Student: The target is a bacterial macro domain protein, with this sequence: MAFSIVHGDIVTMDTDAIVNAANSQLLAGSGVCGAIFRAAGERAGELQAECLAKAPCPTGQSVLTDSYGLKAKYIIHTVGPVWQGGTQGEKDLLYSCYRTALDLAADAQCKSIAFPLISAGIFGYPKEEALAVARQAVTDFLAQGDMDVRLVLYP

The starting binder is a nanobody: EVQLVESGGGVVQPGGSLRLSCAASGFKLDDDNMYWYRQAAGIERELIATILFGDVPAYVDSVKGRFTISRDNSENTMYLQMNSLRAEDTGLYYCARADDDEPFELYWGQGTLVTVSS

In silico complex, binder last:
Amino acid sequence: MAFSIVHGDIVTMDTDAIVNAANSQLLAGSGVCGAIFRAAGERAGELQAECLAKAPCPTGQSVLTDSYGLKAKYIIHTVGPVWQGGTQGEKDLLYSCYRTALDLAADAQCKSIAFPLISAGIFGYPKEEALAVARQAVTDFLAQGDMDVRLVLYP
Amino acid sequence: EVQLVESGGGVVQPGGSLRLSCAASGFKLDDDNMYWYRQAAGIERELIATILFGDVPAYVDSVKGRFTISRDNSENTMYLQMNSLRAEDTGLYYCARADDDEPFELYWGQGTLVTVSS
Repeated sequence: MAFSIVHGDIVTMDTDAIVNAANSQLLAGSGVCGAIFRAAGERAGELQAECLAKAPCPTGQSVLTDSYGLKAKYIIHTVGPVWQGGTQGEKDLLYSCYRTALDLAADAQCKSIAFPLISAGIFGYPKEEALAVARQAVTDFLAQGDMDVRLVLYP
Repeated sequence: EVQLVESGGGVVQPGGSLRLSCAASGFKLDDDNMYWYRQAAGIERELIATILFGDVPAYVDSVKGRFTISRDNSENTMYLQMNSLRAEDTGLYYCARADDDEPFELYWGQGTLVTVSS
């Protein structure tokens, strides 16, 4: 399977799973998270209710929910680190976001998954370093697994 | 300046009802996501209800069917109608909103106390 980088809107992806850049309380928020909840439309309340049943989600961890009407079958909510200069374990936490999300997708028998660039926006993770972590985590997973992985960069 | 002020708490018997209010100032509720939390003694604050864009509600299982969240944009106020109250509903109730200018963080009111006892 392949790893590719694309530009676009993650909520429109037709992969089996899409990844939400979530907060630890799994609440509807802004950015990618807000776009995902808005895309669920009238079913956003059902999405929020499943998230509440699975919260909290610690930084570096992921949970899986139904998509509630998006093209993808599942949403995988992952909680990225807030950048604090690189000395607080941020790299390992960011790596764990990708690995736990990929593991959940594989466990749900997904053949494809789309990720945002986790932590690179308001959370402040330097973009080039965040991209390097994403590449490493996906490469490590693909060495022993099979998945079509897209990294979706917002234009 | 953004402010949230809760009111409507009090002492009520099991099976009773209360309506909590959260008056907002410094912003319009409109389509903002808003939240109700409660905090019982010795326990961390727990989310119990949220109202999303388009007035879409969501509830935790422990209050579903008993509590109703709503908002009135003409009064810039969010409400929590609490029915069939139980002793375990006792606690300090807070409304909250997300801070628009920061990573996801909640902006809190000061809380209103609900006591359910015979």

Where do they meet?

Tutor: All structures and binding effects here are predicted, and none is measured. Numbering runs sequentially along each chain, with no antibody scheme. The binder's CDR2 lies against the target's helical residues Phe37, Arg38, Ala44, Gly45 and Gln48. CDR1 meets target loop residues Leu27 and Ala28, while CDR3 reaches Asn23, Leu27, Ile122 and Phe123. The framework touches target Gln25 and Leu52.

Student: Binder Phe53, in CDR2, rests against target Phe37, Arg38 and Ala44. What does F53T do?

Tutor: It underperforms the starting design in silico. No reliable pose emerges, so I can only infer that small, polar threonine is a poor substitute for the ring.

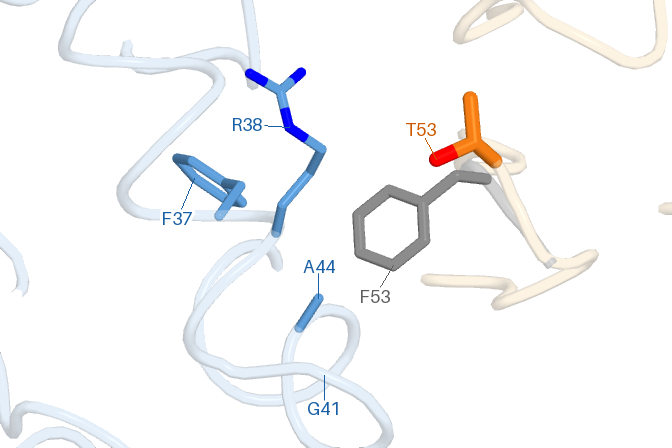
F53T is laid onto the earlier pose near target Phe37, Arg38 and Ala44, with the old side chain gray, the new one orange and target residues blue. In every panel, a dashed line is a polar contact in that particular model; some don't hold up in repeat predictions, and the text doesn't count them.

Student: What about F53L, facing those same residues?

Tutor: This variant also underperforms, and its placement is uncertain too. Leucine is hydrophobic, which suggests that hydrophobicity alone is not enough here.

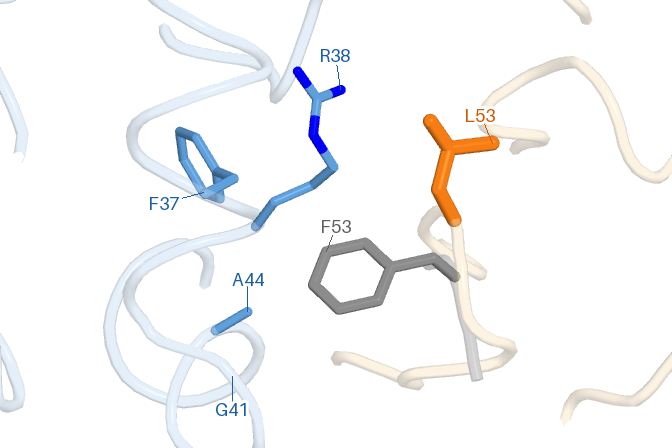
F53L is shown with target Phe37, Arg38, Gly41 and Ala44.

Student: Next door, binder Leu52 touches target Ala44. How does L52M fare?

Tutor: It outperforms the start in silico and becomes the running best. Met52 keeps target Ala44 and adds Ala28, Phe37 and Gln48. Its longer, flexible side chain probably fills space that branched leucine cannot reach.

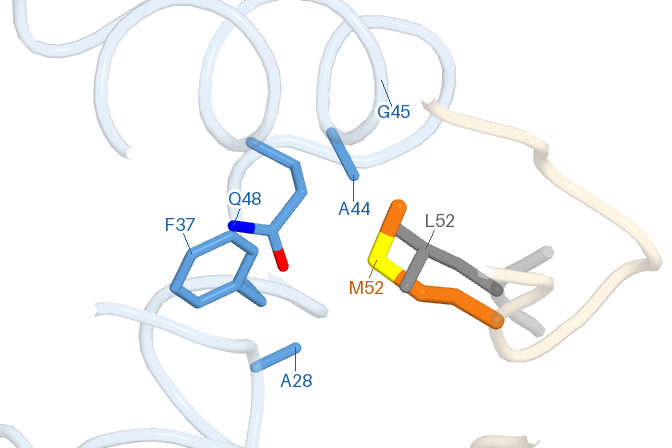
L52M is shown among target Ala28, Phe37, Ala44 and Gln48.

Student: With Met52 in place, what if F53I replaces the ring lying on target Phe37, Arg38 and Ala44?

Tutor: The variant underperforms the running best by a wide margin. Ile53 makes no lasting contact with the target, perhaps because its compact, branched shape cannot span the same surface.

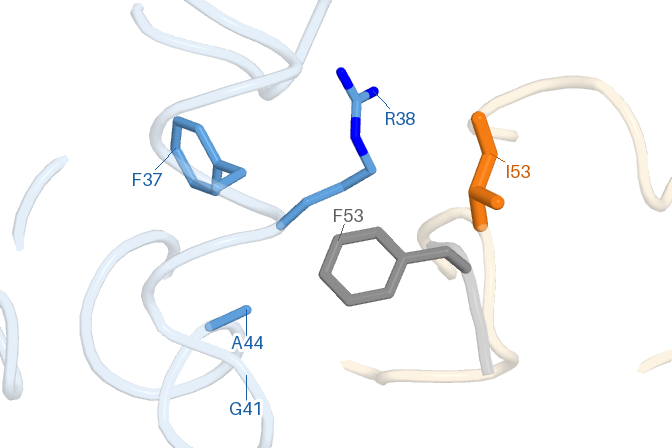
F53I appears beside target Phe37, Arg38, Gly41 and Ala44.

Student: Binder Val56, also in CDR2, touches target Ala44. What comes of V56I?

Tutor: It outperforms the running best in silico and is carried forward with L52M. Ile56 still touches Ala44, so no new partner explains the gain. The extra carbon may simply make a closer fit.

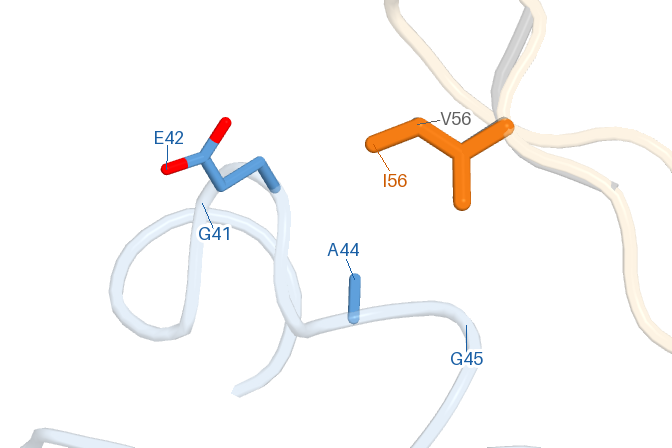
V56I is shown with target Gly41, Glu42, Ala44 and Gly45.

Student: F53V+D101W changes the ring on target Phe37, Arg38 and Ala44, along with a CDR3 aspartate that grazes target Ile122. What happens?

Tutor: The pair underperforms heavily, and the pose shifts. Val53 has no stable contact, while Trp101 leans on target Ile122. Binder Glu102 gains target Val82, but binder Pro103 loses Val82, Ile122 and Phe123. Both loops are disturbed, so neither edit can take all the blame.

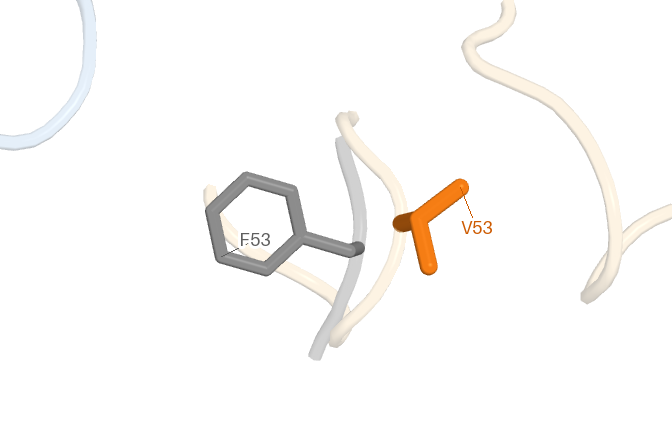
F53V is shown with the old binder laid onto the new pose, with no target residue near enough to draw.

Student: And F53Y, adding a hydroxyl to the ring that meets target Phe37, Arg38 and Ala44?

Tutor: In silico it underperforms the running best. Of those partners Tyr53 keeps only Arg38, although binder Asn33 gains a hydrogen bond to the backbone of target Gly29. The hydroxyl may prevent the ring from settling where phenylalanine sits.

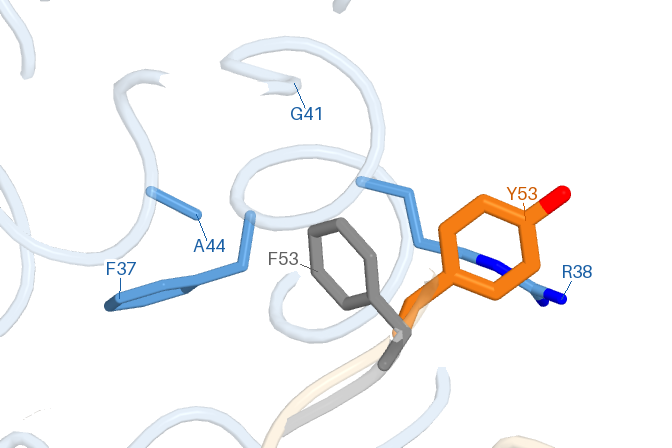
F53Y is drawn against target Phe37, Arg38, Gly41 and Ala44.

Student: In the running best, CDR1's Asn33 hydrogen-bonds to the backbone of target Ala28. What does N33P do?

Tutor: It underperforms. Pro33 touches Ala28 but cannot donate a hydrogen bond. Losing that bond is a plausible cause, though proline may also constrain the loop.

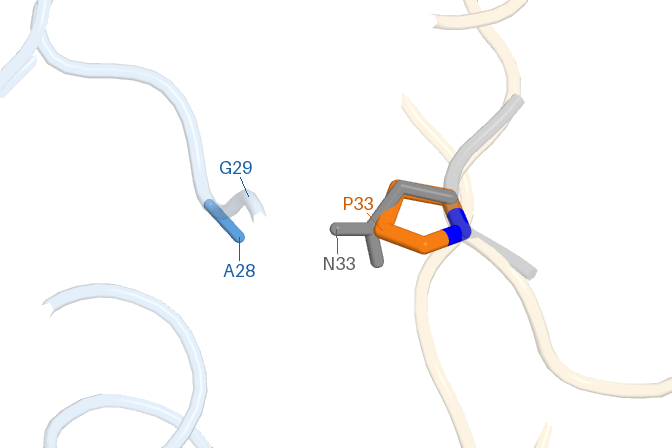
N33P is shown beside target Ala28 and Gly29.

Student: In CDR3, Asp101 brushes target Ile122 and Phe104 sits against target Asn23. How about D101V+F104K?

Tutor: The variant comes out about level with the running best and is not kept. Neither new side chain holds a steady contact, which suggests that the old ones contribute little, unless opposing effects cancel.

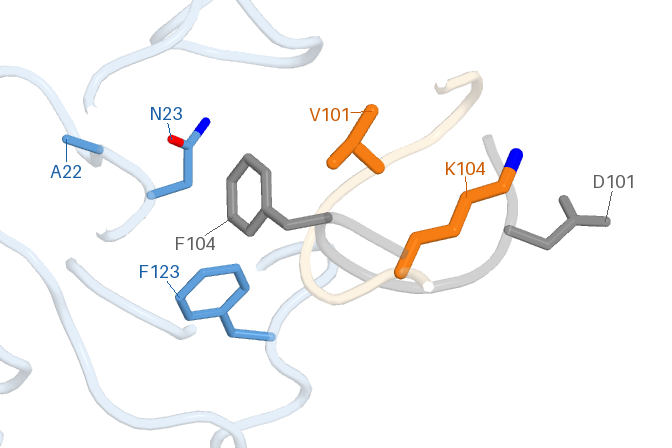
D101V+F104K is shown with target Ala22, Asn23 and Phe123.

Student: Back at binder Phe53, on target Phe37, Arg38 and Ala44, what does F53N give?

Tutor: A variant that greatly underperforms in silico. Asn53 retains only Arg38, and a short polar amide seems ill suited to the nonpolar surface of Phe37 and Ala44.

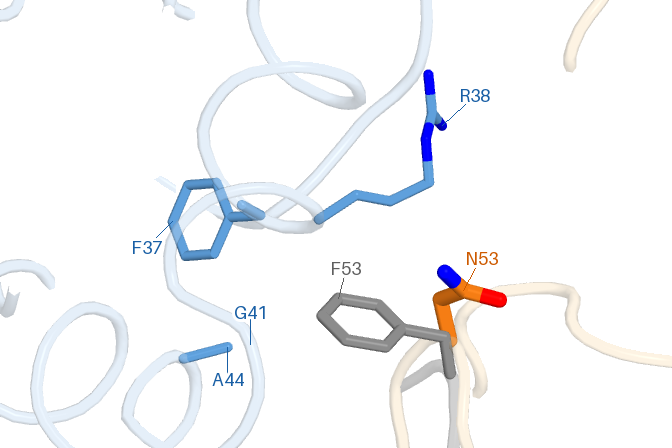
F53N appears with target Phe37, Arg38, Gly41 and Ala44.

Student: How does F53M do against that same patch?

Tutor: It too falls far below the running best. Met53 touches only target Arg38. Length and flexibility apparently cannot replace a broad, flat ring.

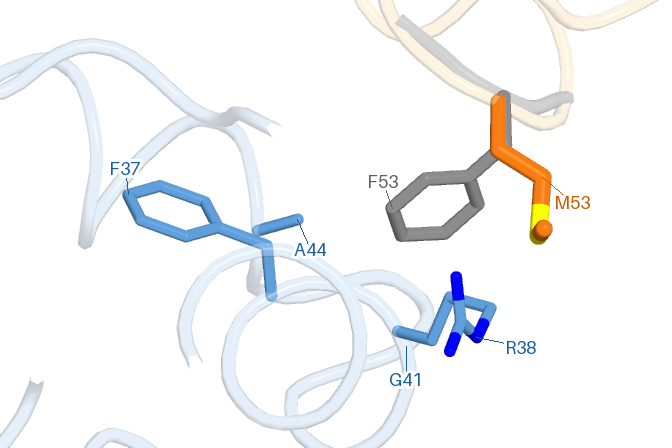
F53M is shown near target Phe37, Arg38, Gly41 and Ala44.

Student: Neither Asp30 in CDR1 nor Ala98 in CDR3 has a steady target contact. What follows from D30S+A98R?

Tutor: The predicted result is essentially unchanged, so the running best stays. Ser30 remains unengaged, and Arg98 reaches target Gly29. Meanwhile binder Thr50, Met52 and Pro103 lose target Gln48, Phe37 and Ile122, respectively. The gain and the losses may offset each other.

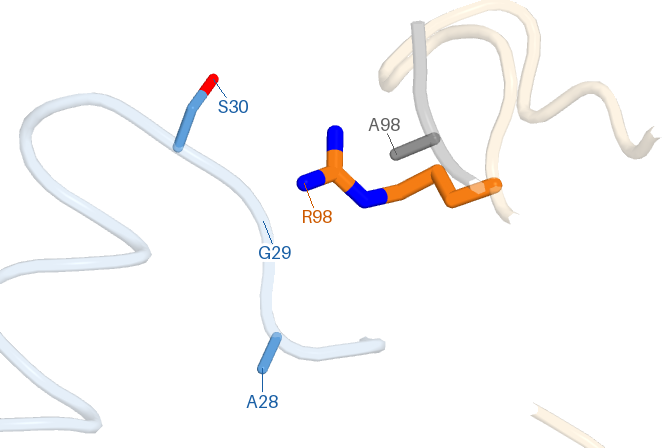
A98R is shown with target Ala28, Gly29 and Ser30.

Student: Binder Phe104 touches target Asn23, while Leu106, also in CDR3, has no consistent partner. What about F104E+L106F?

Tutor: This pair outperforms the running best in silico, and both edits are carried forward. Glu104 lies against target Asn23 and Phe123 and hydrogen-bonds to both the backbone and side chain of Ser24. Phe106 just skims target Leu27. A carboxylate suits backbone amide and hydroxyl donors, so those bonds are a plausible reason, but no variant separates the two edits.

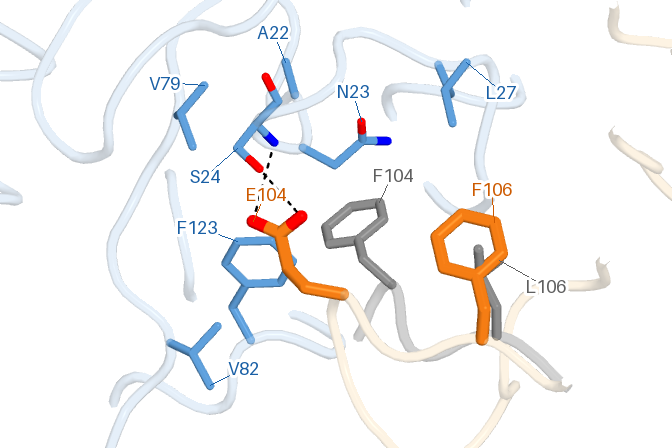
F104E+L106F is shown among target Asn23, Ser24, Leu27 and Phe123.

Student: Asp31 in CDR1 lightly touches target Arg38, as Tyr59 in CDR2 does target Leu52. How does D31E+Y59M compare?

Tutor: It underperforms the new running best. Glu31 and Met59 make the same glancing contacts, so the contacts do not explain the drop.

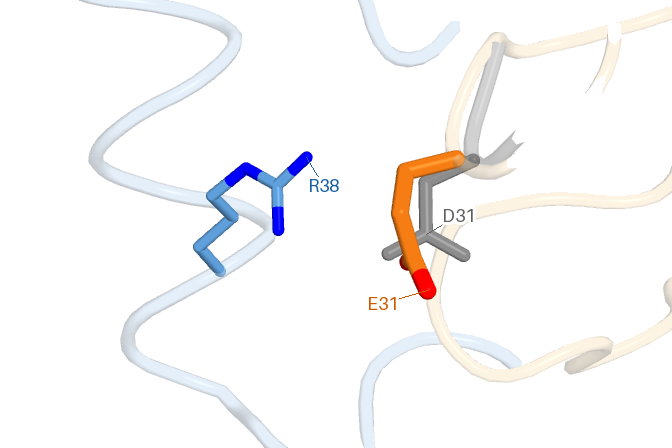
D31E is drawn beside target Arg38.

Student: CDR3's Asp100 grazes target Ile122. What does D100E change?

Tutor: The variant roughly ties with the running best and is not adopted. Glu100 still only grazes Ile122, so a longer acid seems to add nothing here.

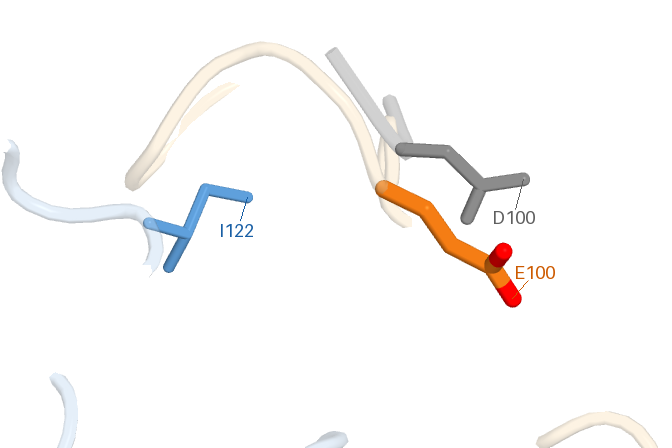
D100E is shown next to target Ile122.

Student: Binder Met52 contacts target Ala28, Phe37, Ala44 and Gln48, and binder Phe53 contacts Phe37, Arg38 and Ala44. What happens with M52D+F53Y?

Tutor: It underperforms by a large margin in silico, with no trustworthy pose from which to read contacts. A charge against a mostly nonpolar patch is probably costly, but F53Y alone also underperforms in an earlier background, so the loss cannot be assigned wholly to Asp52.

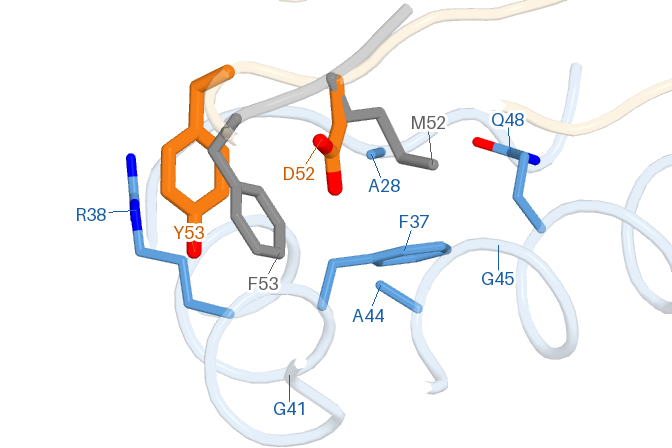
M52D+F53Y is shown with target Ala28, Phe37, Arg38, Ala44 and Gln48.

Student: Which design is best overall?

Tutor: The one carrying L52M+V56I+F104E+L106F. It far outperforms the start in silico, and its interface is predicted with confidence. Its sequence is: EVQLVESGGGVVQPGGSLRLSCAASGFKLDDDNMYWYRQAAGIERELIATIMFGDIPAYVDSVKGRFTISRDNSENTMYLQMNSLRAEDTGLYYCARADDDEPEEFYWGQGTLVTVSS

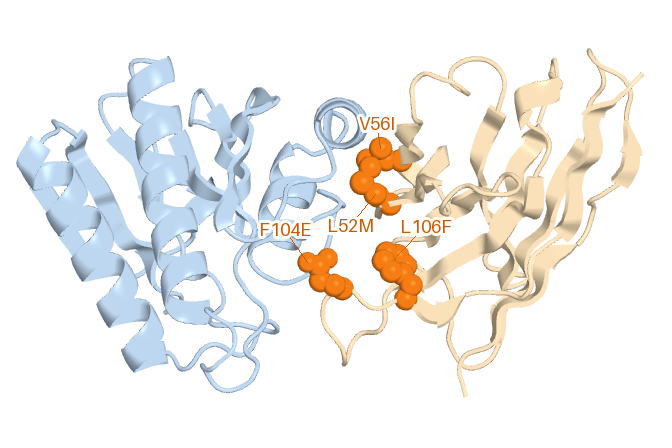
The whole final complex is shown with the target pale blue, the binder pale orange and side chains that differ from the start as orange spheres.

Student: So what does this target want from a binder?

Tutor: The predictions favor a closely fitted, hydrophobic CDR2 against the target's helical patch around Phe37 and Ala44. That means phenylalanine at binder position 53, where every replacement tried does worse, flexible methionine at 52 and isoleucine at 56. Binder Thr50 and Ala58 flank these by touching target Gln48, and framework Leu47 meets target Leu52.

At the target's loops, the predictions favor hydrogen bonding alongside packing. Binder Asn33 and Tyr35 bond to the backbone of target Ala28, and binder Pro103 covers target Val82, Ile122 and Phe123. Binder Glu104 bonds to target Ser24 and is favored as a pair with Phe106.

They argue against small, aliphatic or polar side chains at binder position 53, and even against tyrosine. They also disfavor proline at 33, probably aspartate at 52, and D31E+Y59M for reasons that remain unclear. New contacts that come with losses elsewhere, as in the variants carrying Arg98 or Trp101, bring no predicted gain.